Side-chain substitutions in a nanobody designed against a Dysgonomonas DUF2693 protein

A tyrosine on a β-strand was the only aromatic residue at the site studied here, where it lay among charged, polar and aliphatic neighbours. It belonged to a DUF2693 domain-containing protein from Dysgonomonas, the target of a 116-residue nanobody (VHH). All structures and outcomes described here were computational predictions, untested by experiment.

Target sequence: MAQILAKKVQKISWTDTIRGMKAGQTLYCTLKERLSVASRLSDYKKRHPEVEFSDWREIEPDKYAITCKKNCNDE

Starting nanobody: EVKLVESGGGLVQPGGSLRLSCAASGSLASLLVVGWYRQTPGKQRDLVADIDSAGGTFYGDSVKGRFTISRDNTKNTVYLQMNSLKPEDTAVYYCYGQDYDDEEYWGQGTQVTVSS

The two are predicted to dock like this:
Amino acid sequence: MAQILAKKVQKISWTDTIRGMKAGQTLYCTLKERLSVASRLSDYKKRHPEVEFSDWREIEPDKYAITCKKNCNDE
Amino acid sequence: EVKLVESGGGLVQPGGSLRLSCAASGSLASLLVVGWYRQTPGKQRDLVADIDSAGGTFYGDSVKGRFTISRDNTKNTVYLQMNSLKPEDTAVYYCYGQDYDDEEYWGQGTQVTVSS
């Protein structure tokens, strides 16, 4: 059996990050990432109208935060 | 509605410590996020630390490892323990809260001055 010697880092998509957030948890990102996160979040909310997220906060120049109020996987 | 009142600011020598307190007049548990920002003249407020309702904490890069945020819901108080203070930590520190209706609350600010 051949083994893969190089360690692979498995990247989690923004959609997977959003899906995994529990109530009260916060996502932090840069301005560059915010456009992608916002797009994924918009699509996620359309598929799951019961989820609730806060407004975006600018925590410093080029850094933003958004907090989950309620998600599908809560409880 | 929530009112936030800071205390514990002051003058301290480099390398010293201060503990800031933020007392909430309403229920602290009604806030989705609570934390501390700081501002120097002519600059935007920058996040120092926050703690969300899941207990997760976040620290700005310049304070990580030196400052600790905590929350005591039974005392309706948020704390910021500031150790190893440097002159660049000199600022007005504001307690901050965001509730579940996205309303934001700010304290009046408390001055921290780190100077020999």
């Amino acid at each position: 059996m051949a083994q893969i010697l190089a360690k692979k880092v498995q990247k989690i998509s923004w959609t997977d990050t959003i899906r995994g957030m529990k109530a009260g948890q916060t996502l932090y990102c840069t301005l560059k990432e915010r456009l992608s996160v916002a797009s994924r979040l918009s699509d996620y909310k359309k598929r799951h109208p019961e989820v609730e997220f806060s407004d975006w906060r600018e925590i410093e120049p080029d850094k933003y935060a958004i907090t989950c109020k309620k998600n599908c996987n809560d409880e | 509605e929530v009112k936030l009142v800071e205390s514990g600011g002051g003058l301290v020598q480099p390398g010293g410590s201060l503990r800031l307190s933020c007392a909430a007049s309403g229920s602290l548990a009604s806030l989705l996020v609570v934390g501390w920002y700081r501002q120097t003249p002519g600059k935007q407020r920058d996040l120092v630390a926050d703690i969300d309702s899941a207990g997760g904490t976040f620290y700005g890069d310049s304070v990580k490892g030196r400052f600790t945020i905590s929350r005591d819901n039974t005392k309706n108080t948020v704390y910021l323990q500031m150790n190893s203070l440097k002159p660049e930590d000199t600022a007005v520190y504001y307690c901050y809260g965001q509730d579940y209706d996205d309303e934001e609350y700010w304290g009046q600010g408390t001055q921290v001055t780190v100077s020999s």

Residues were numbered sequentially along each chain, without an antibody numbering scheme. In the starting model, the binder's CDR2 placed Asp52 and Ala54 along target residues Gly24 to Thr26, while its Asp50 and Phe58 met the target's tyrosine, Tyr28. CDR1 rested on target Arg57, Thr67 and Lys69, CDR3 reached target Ser54, Asp55, Arg57 and Lys69, and the framework contacted target Ile59, Glu60 and Lys63. A script chose the substitutions, each made in the binder on the best design so far, termed the running best.

(1) In our computational screen, p.Asp50Leu was predicted to strengthen binding. The original CDR2 aspartate had formed a hydrogen bond with target Tyr28 and a salt bridge with target Arg57; leucine gave these up and packed against target Ile59. Binder Tyr37 exchanged its packing on Ile59 for a hydrogen bond to that residue's backbone, binder Leu47 reached target Glu60, and binder Ala54 gained a backbone hydrogen bond to target Gly24, although binder Val33 lost its contacts. A nonpolar side chain probably suited the neighbouring isoleucine better than a carboxylate, which is costly to remove from water. This variant became the running best.

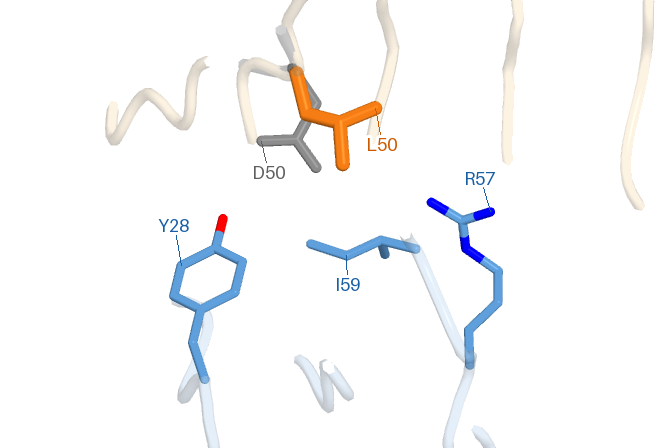
The p.Asp50Leu substitution, with the old side chain in gray, the new one in orange, and target Tyr28, Arg57 and Ile59 in blue. Each close-up shows one of several predicted models, with close polar atoms joined by dashes; the description keeps to bonds found in a majority of the models.

(2) The modelled interaction made by the p.Ala54Phe variant lost a great deal of strength against the running best. Ala54, in CDR2, had lain against target Gly24 and Gln25, close enough for the backbones to hydrogen-bond. With phenylalanine, the nanobody could not be placed reliably, perhaps because so close an approach left no room for a ring. Alanine was kept.

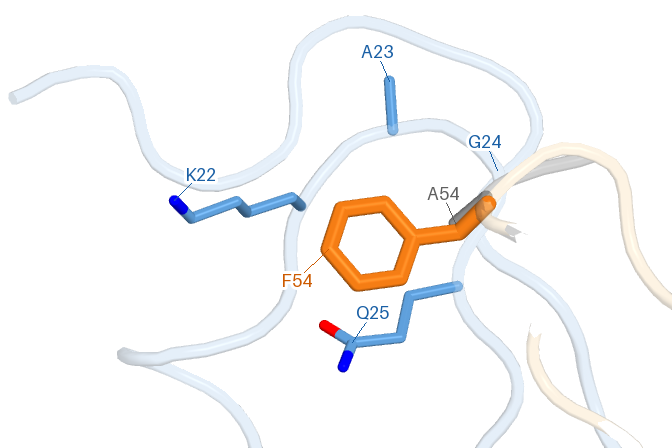
The p.Ala54Phe substitution beside target Lys22, Ala23, Gly24 and Gln25.

(3) The p.Asp52Leu + p.Asp102Gly variant looked, in prediction, like a far worse binder than the running best. Asp52 in CDR2 had hydrogen-bonded to the backbone and side chain of target Thr26, while Asp102 in CDR3 had bonded to the backbone of target Asp55 and formed a salt bridge with target Lys69. Neither new side chain could supply such bonds, and no dependable binding geometry emerged. The loss could not be apportioned between the substitutions, and both were discarded.

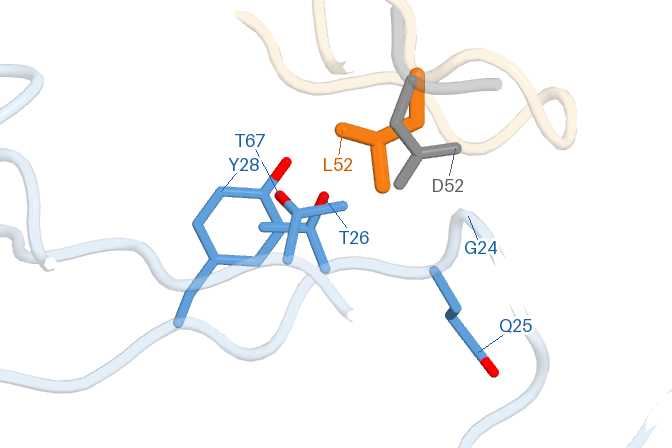
The p.Asp52Leu substitution, laid onto the earlier design's pose, near target Gly24, Gln25 and Thr26.

(4) In our screen, p.Ser53Gln + p.Phe58Met was predicted to weaken binding. Within CDR2, Ser53 had only grazed target Gly24, whereas glutamine packed against it and made a backbone hydrogen bond. Met58 retained the phenylalanine's contacts with target Tyr28 and Lys63 but lost target Ile59. The missing ring may have outweighed the gain at Gly24, although neither substitution was tested alone. The running best stood.

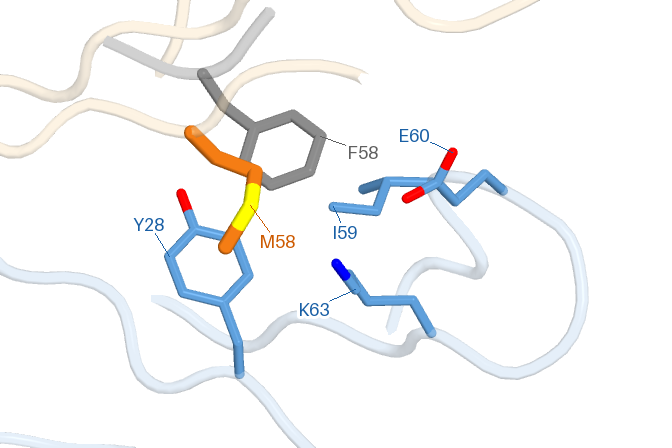
The p.Phe58Met substitution among target Tyr28, Ile59, Glu60 and Lys63.

(5) The predicted interaction of the p.Asp102Tyr variant was far weaker than that of the running best. The aspartate had sat near the like charge of target Asp55, but it had also bonded to that residue's backbone and paired with target Lys69. Tyrosine yielded no trustworthy arrangement of the complex, suggesting that relief from repulsion did not repay the lost carboxylate and added bulk. Asp102 was retained.

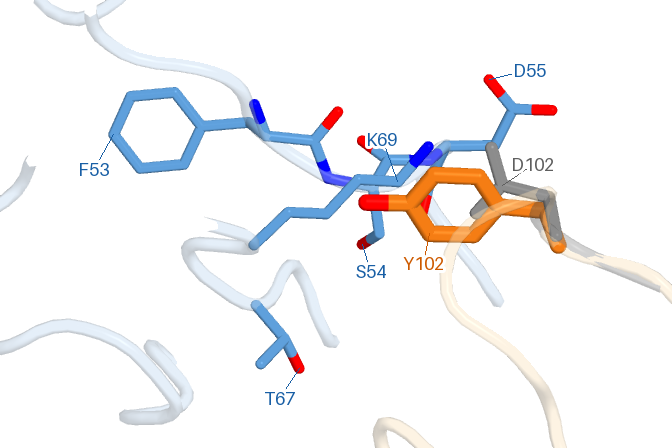
The p.Asp102Tyr substitution, superimposed on the earlier design's pose, with target Ser54, Asp55 and Lys69.

(6) The p.Leu50Asp + p.Glu104Thr variant looked like a much worse binder than the running best in the computed comparison. Asp50 recovered its salt bridge with target Arg57 at the expense of packing on target Ile59. Binder Tyr37 also lost its bond to the Ile59 backbone, and binder Leu47 left target Glu60. In CDR3, Glu104 had scarcely reached Arg57, and threonine made no stable contact. The reversal at position 50 was the likelier cause, given the first variant, but a contribution from threonine could not be excluded. Neither was kept.

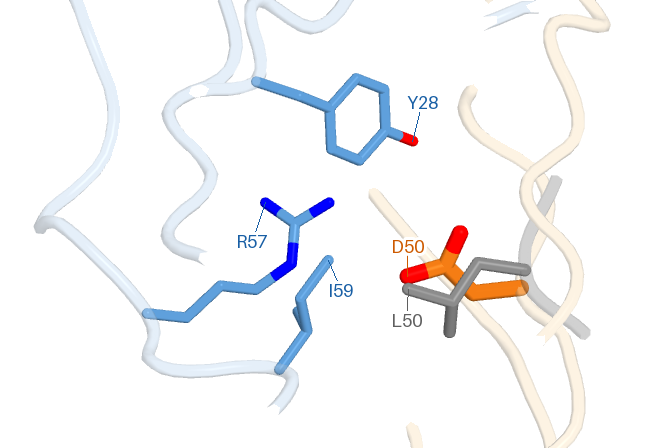
The p.Leu50Asp substitution facing target Tyr28, Arg57 and Ile59.

(7) Our screen predicted that p.Leu50His would weaken binding. Histidine still packed against target Ile59, but the bond from binder Tyr37 to that residue disappeared, as did the contacts of binder Leu47 with target Glu60 and binder Asp52 with target Gln25. A rigid, polar ring apparently supported the surrounding interface less well than leucine, which stayed.

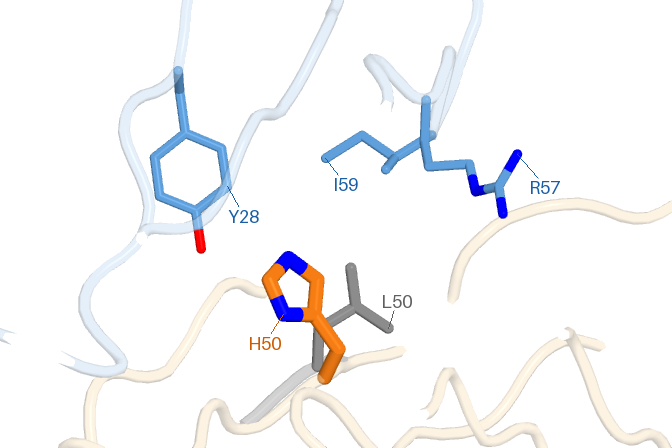
The p.Leu50His substitution with target Tyr28, Arg57 and Ile59.

(8) The modelled interaction made by the p.Phe58Tyr + p.Glu104Ser variant gained strength over the running best. Tyr58 preserved the ring's packing on target Tyr28, Ile59 and Lys63, and added packing and a hydrogen bond with target Glu60, whose carboxylate is a natural partner for a phenolic hydroxyl. Ser104 had no lasting contact in place of the glutamate's marginal one with target Arg57. The new bond offered a plausible explanation, though the substitutions were not separated. Both entered the running best.

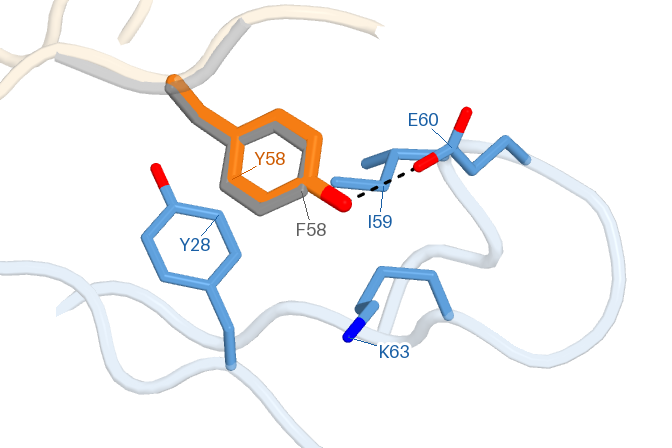
The p.Phe58Tyr substitution beside target Tyr28, Ile59, Glu60 and Lys63.

(9) The p.Asp102Glu variant looked, by prediction, like a worse binder than the running best. Glutamate reproduced the aspartate's contacts with target Ser54, Asp55 and Lys69, while binder Gln98 stopped packing on target Arg57. The contacts at position 102 therefore did not explain the result, although the longer side chain may have disturbed CDR3. Aspartate was kept.

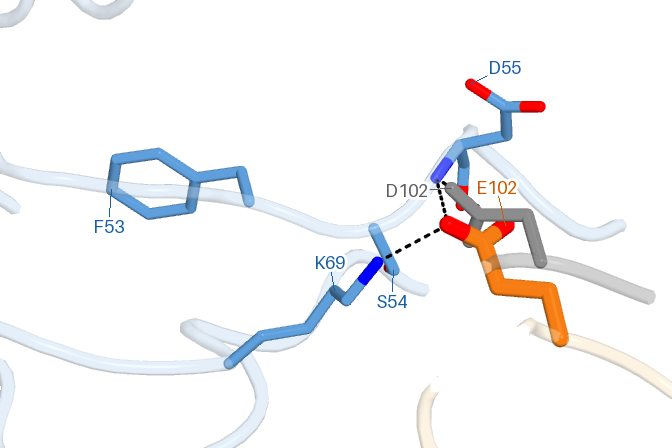
The p.Asp102Glu substitution near target Phe53, Ser54, Asp55 and Lys69.

(10) In our computational screen, p.Leu50Asp alone was predicted to weaken binding greatly. Aspartate regained its hydrogen bond to target Tyr28 and salt bridge with target Arg57. However, the leucine's packing on target Ile59 was lost, along with the bond from binder Tyr37 to Ile59 and the packing of binder Leu47 and Tyr58 on target Glu60. This isolated the effect of position 50 and suggested that nonpolar fit mattered more there than charge pairing. Leu50 remained.

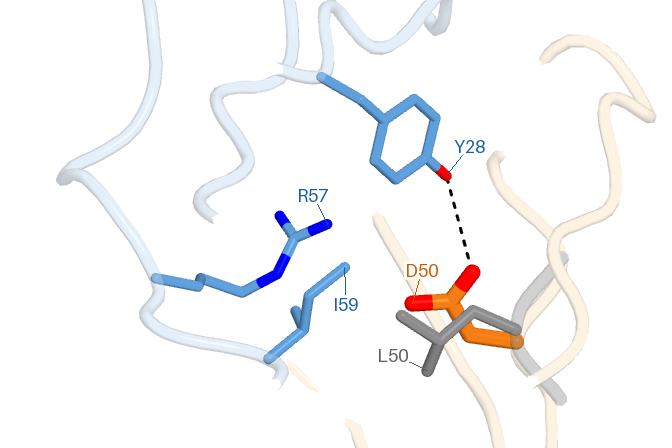
The p.Leu50Asp substitution alongside target Tyr28, Arg57 and Ile59.

(11) The interaction made by the p.Gln98Tyr variant was computed to gain strength over the running best. Gln98, in CDR3, had packed on and hydrogen-bonded to target Arg57. Tyrosine gave up the bond, kept the packing and extended to target Ser54, which binder Asp102 ceased to contact. Aromatic rings often lie favorably against arginine, and the broader surface may have been worth more than the hydrogen bond. This variant became the running best.

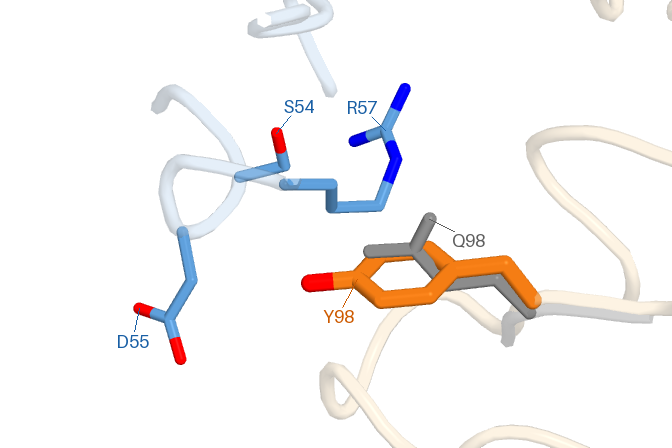
The p.Gln98Tyr substitution with target Ser54, Asp55 and Arg57.

(12) As modelled, the p.Asp102Lys variant looked like a worse binder than the running best. Reversing the charge created a salt bridge with target Asp55, but removed the bond to its backbone and the salt bridge with target Lys69. Binder Asp52 also parted from target Gly24, and binder Tyr98 from target Ser54. Between these oppositely charged neighbours, the aspartate's arrangement seemed the more useful, and it was retained.

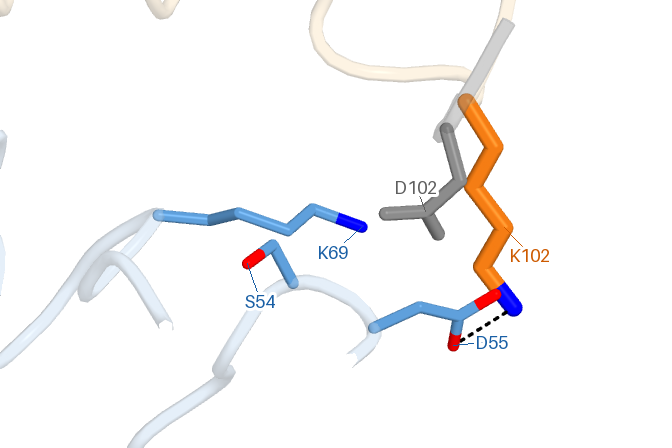
The p.Asp102Lys substitution beside target Ser54, Asp55 and Lys69.

(13) In our screen, p.Asp101Ser was predicted to leave binding essentially unchanged. Both residues merely brushed target Lys69, so the charge at this CDR3 position probably contributed little. The substitution was not carried forward.

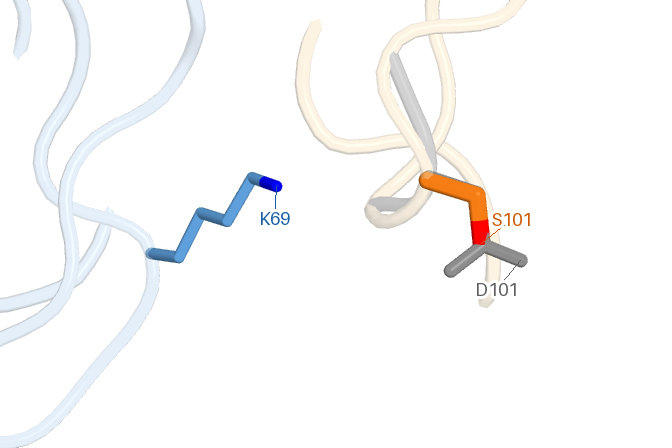
The p.Asp101Ser substitution near target Lys69.

(14) The predicted interaction of the p.Tyr58Asn + p.Tyr100Asn variant lost strength against the running best. Asn58 still touched target Tyr28 and hydrogen-bonded to target Lys63, but no longer engaged target Ile59 or Glu60. In CDR3, Asn100 kept the backbone hydrogen bond to target Lys69 without the tyrosine's packing. The loss of either ring could have been responsible, and both tyrosines stayed.

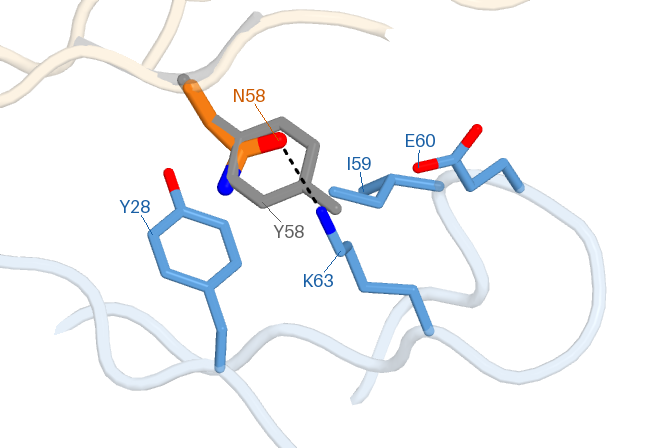
The p.Tyr58Asn substitution among target Tyr28, Ile59, Glu60 and Lys63.

(15) The p.Tyr100Asp variant looked like a worse binder than the running best in the predictions. Aspartate retained the backbone bond to target Lys69, but neither packed on it nor formed a salt bridge. In the binder's CDR2, Asp52 lost its packing on target Gly24 and Gln25, and Ala54 its bond to Gly24. The lysine probably served here as a packing surface, for which a ring was better suited than an opposite charge. Tyr100 was kept.

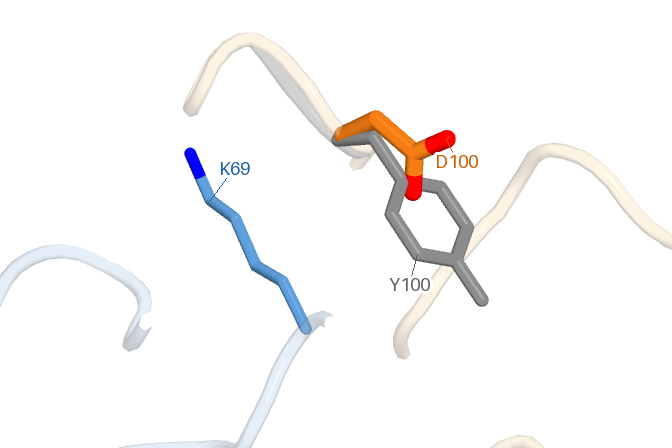
The p.Tyr100Asp substitution beside target Lys69.

(16) Our screen predicted that p.Tyr96Trp would leave binding about the same. At the base of CDR3, tyrosine had made only glancing contact with target Arg57, whereas the larger tryptophan packed against it. Contact with target Ser54 meanwhile passed from binder Tyr98 to binder Asp102. The added packing brought no evident benefit, and the running best was unchanged.

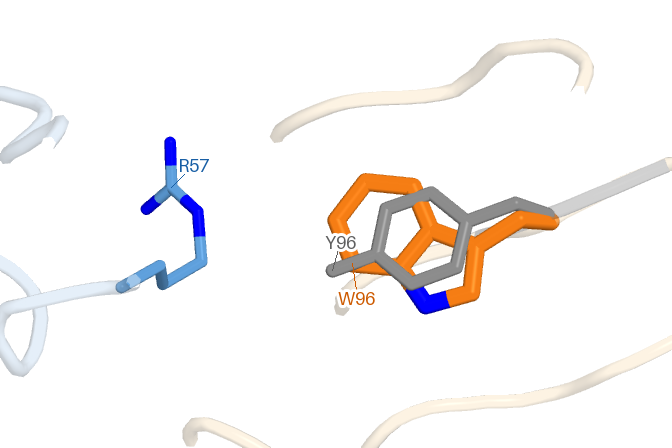
The p.Tyr96Trp substitution with target Arg57.

(17) The computed interaction made by the p.Leu32Asp variant fell far below the running best in strength. Leu32, in CDR1, had packed on target Thr67 and Lys69, and with aspartate the binder's position became uncertain. Leucine presumably covered the nonpolar parts of those side chains, a role a short carboxylate could not fill despite the nearby positive charge. The variant was discarded.

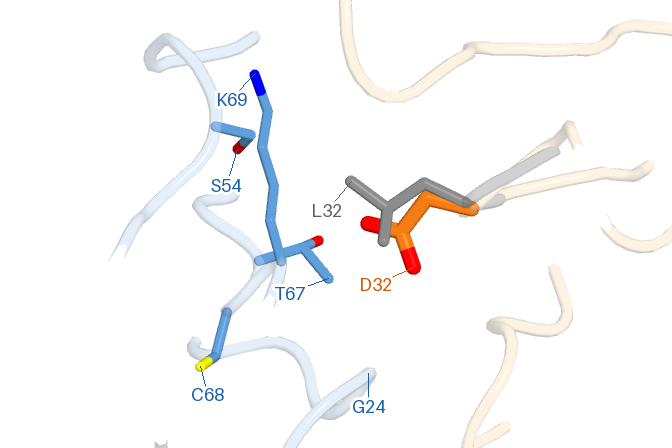
The p.Leu32Asp substitution, laid onto the earlier design's pose, near target Thr67, Cys68 and Lys69.

(18) The p.Tyr58Asp variant looked, in prediction, like a worse binder than the running best. Aspartate stayed against target Tyr28 and formed a salt bridge with target Lys63, but lost the packing on target Ile59 and the hydrogen bond to target Glu60. Methionine and asparagine had also failed to reach Ile59, supporting the inference that this position needed a ring to span its neighbours. Tyr58 was retained.

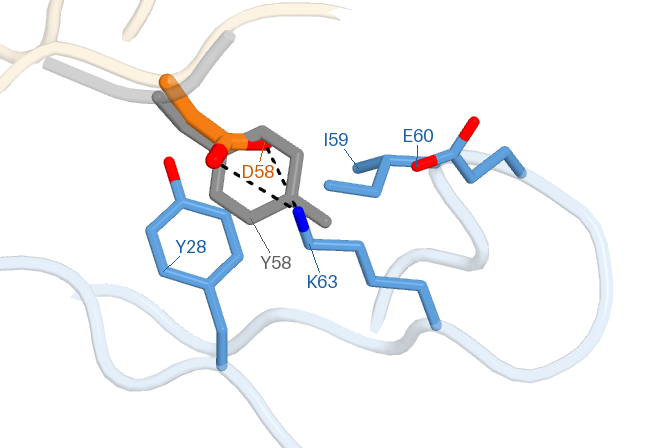
The p.Tyr58Asp substitution facing target Tyr28, Ile59, Glu60 and Lys63.

The best design overall was variant 11, which carried p.Asp50Leu + p.Phe58Tyr + p.Gln98Tyr + p.Glu104Ser. It was predicted to bind far better than the starting nanobody, and its interface was modelled with confidence.

Final nanobody: EVKLVESGGGLVQPGGSLRLSCAASGSLASLLVVGWYRQTPGKQRDLVALIDSAGGTYYGDSVKGRFTISRDNTKNTVYLQMNSLKPEDTAVYYCYGYDYDDESYWGQGTQVTVSS

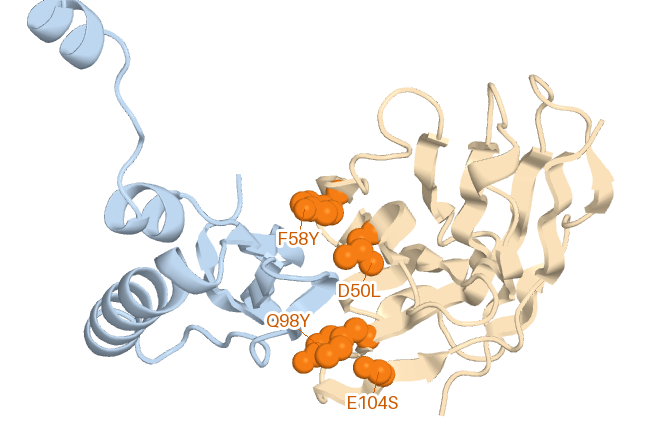
The whole final complex, with the target in pale blue, the binder in pale orange and the side chains that differ from the start as orange spheres.

Taken together, the predictions favored a binder that covered target Ile59 with leucine at position 50 and an aromatic ring at position 58, probably best a tyrosine able to bond to target Glu60. They also favored packing against the target's long basic side chains, with binder Tyr98 on Arg57 and binder Leu32 and Tyr100 on Lys69. Aspartate was preferred over every alternative tried at binder position 102, where it linked target Lys69 to the backbone of target Asp55. Along target Gly24 to Thr26, the favored design kept a small Ala54 and a hydrogen-bonding Asp52, although the latter was never tested alone. Binder positions 96 and 101 tolerated the substitutions tried, and position 104 made little contact. The predictions disfavored a bulky ring at positions 54 and 102, histidine at position 50, and the exchange of a packing side chain for aspartate at positions 32, 50, 58 or 100, even where a positive target residue lay within reach.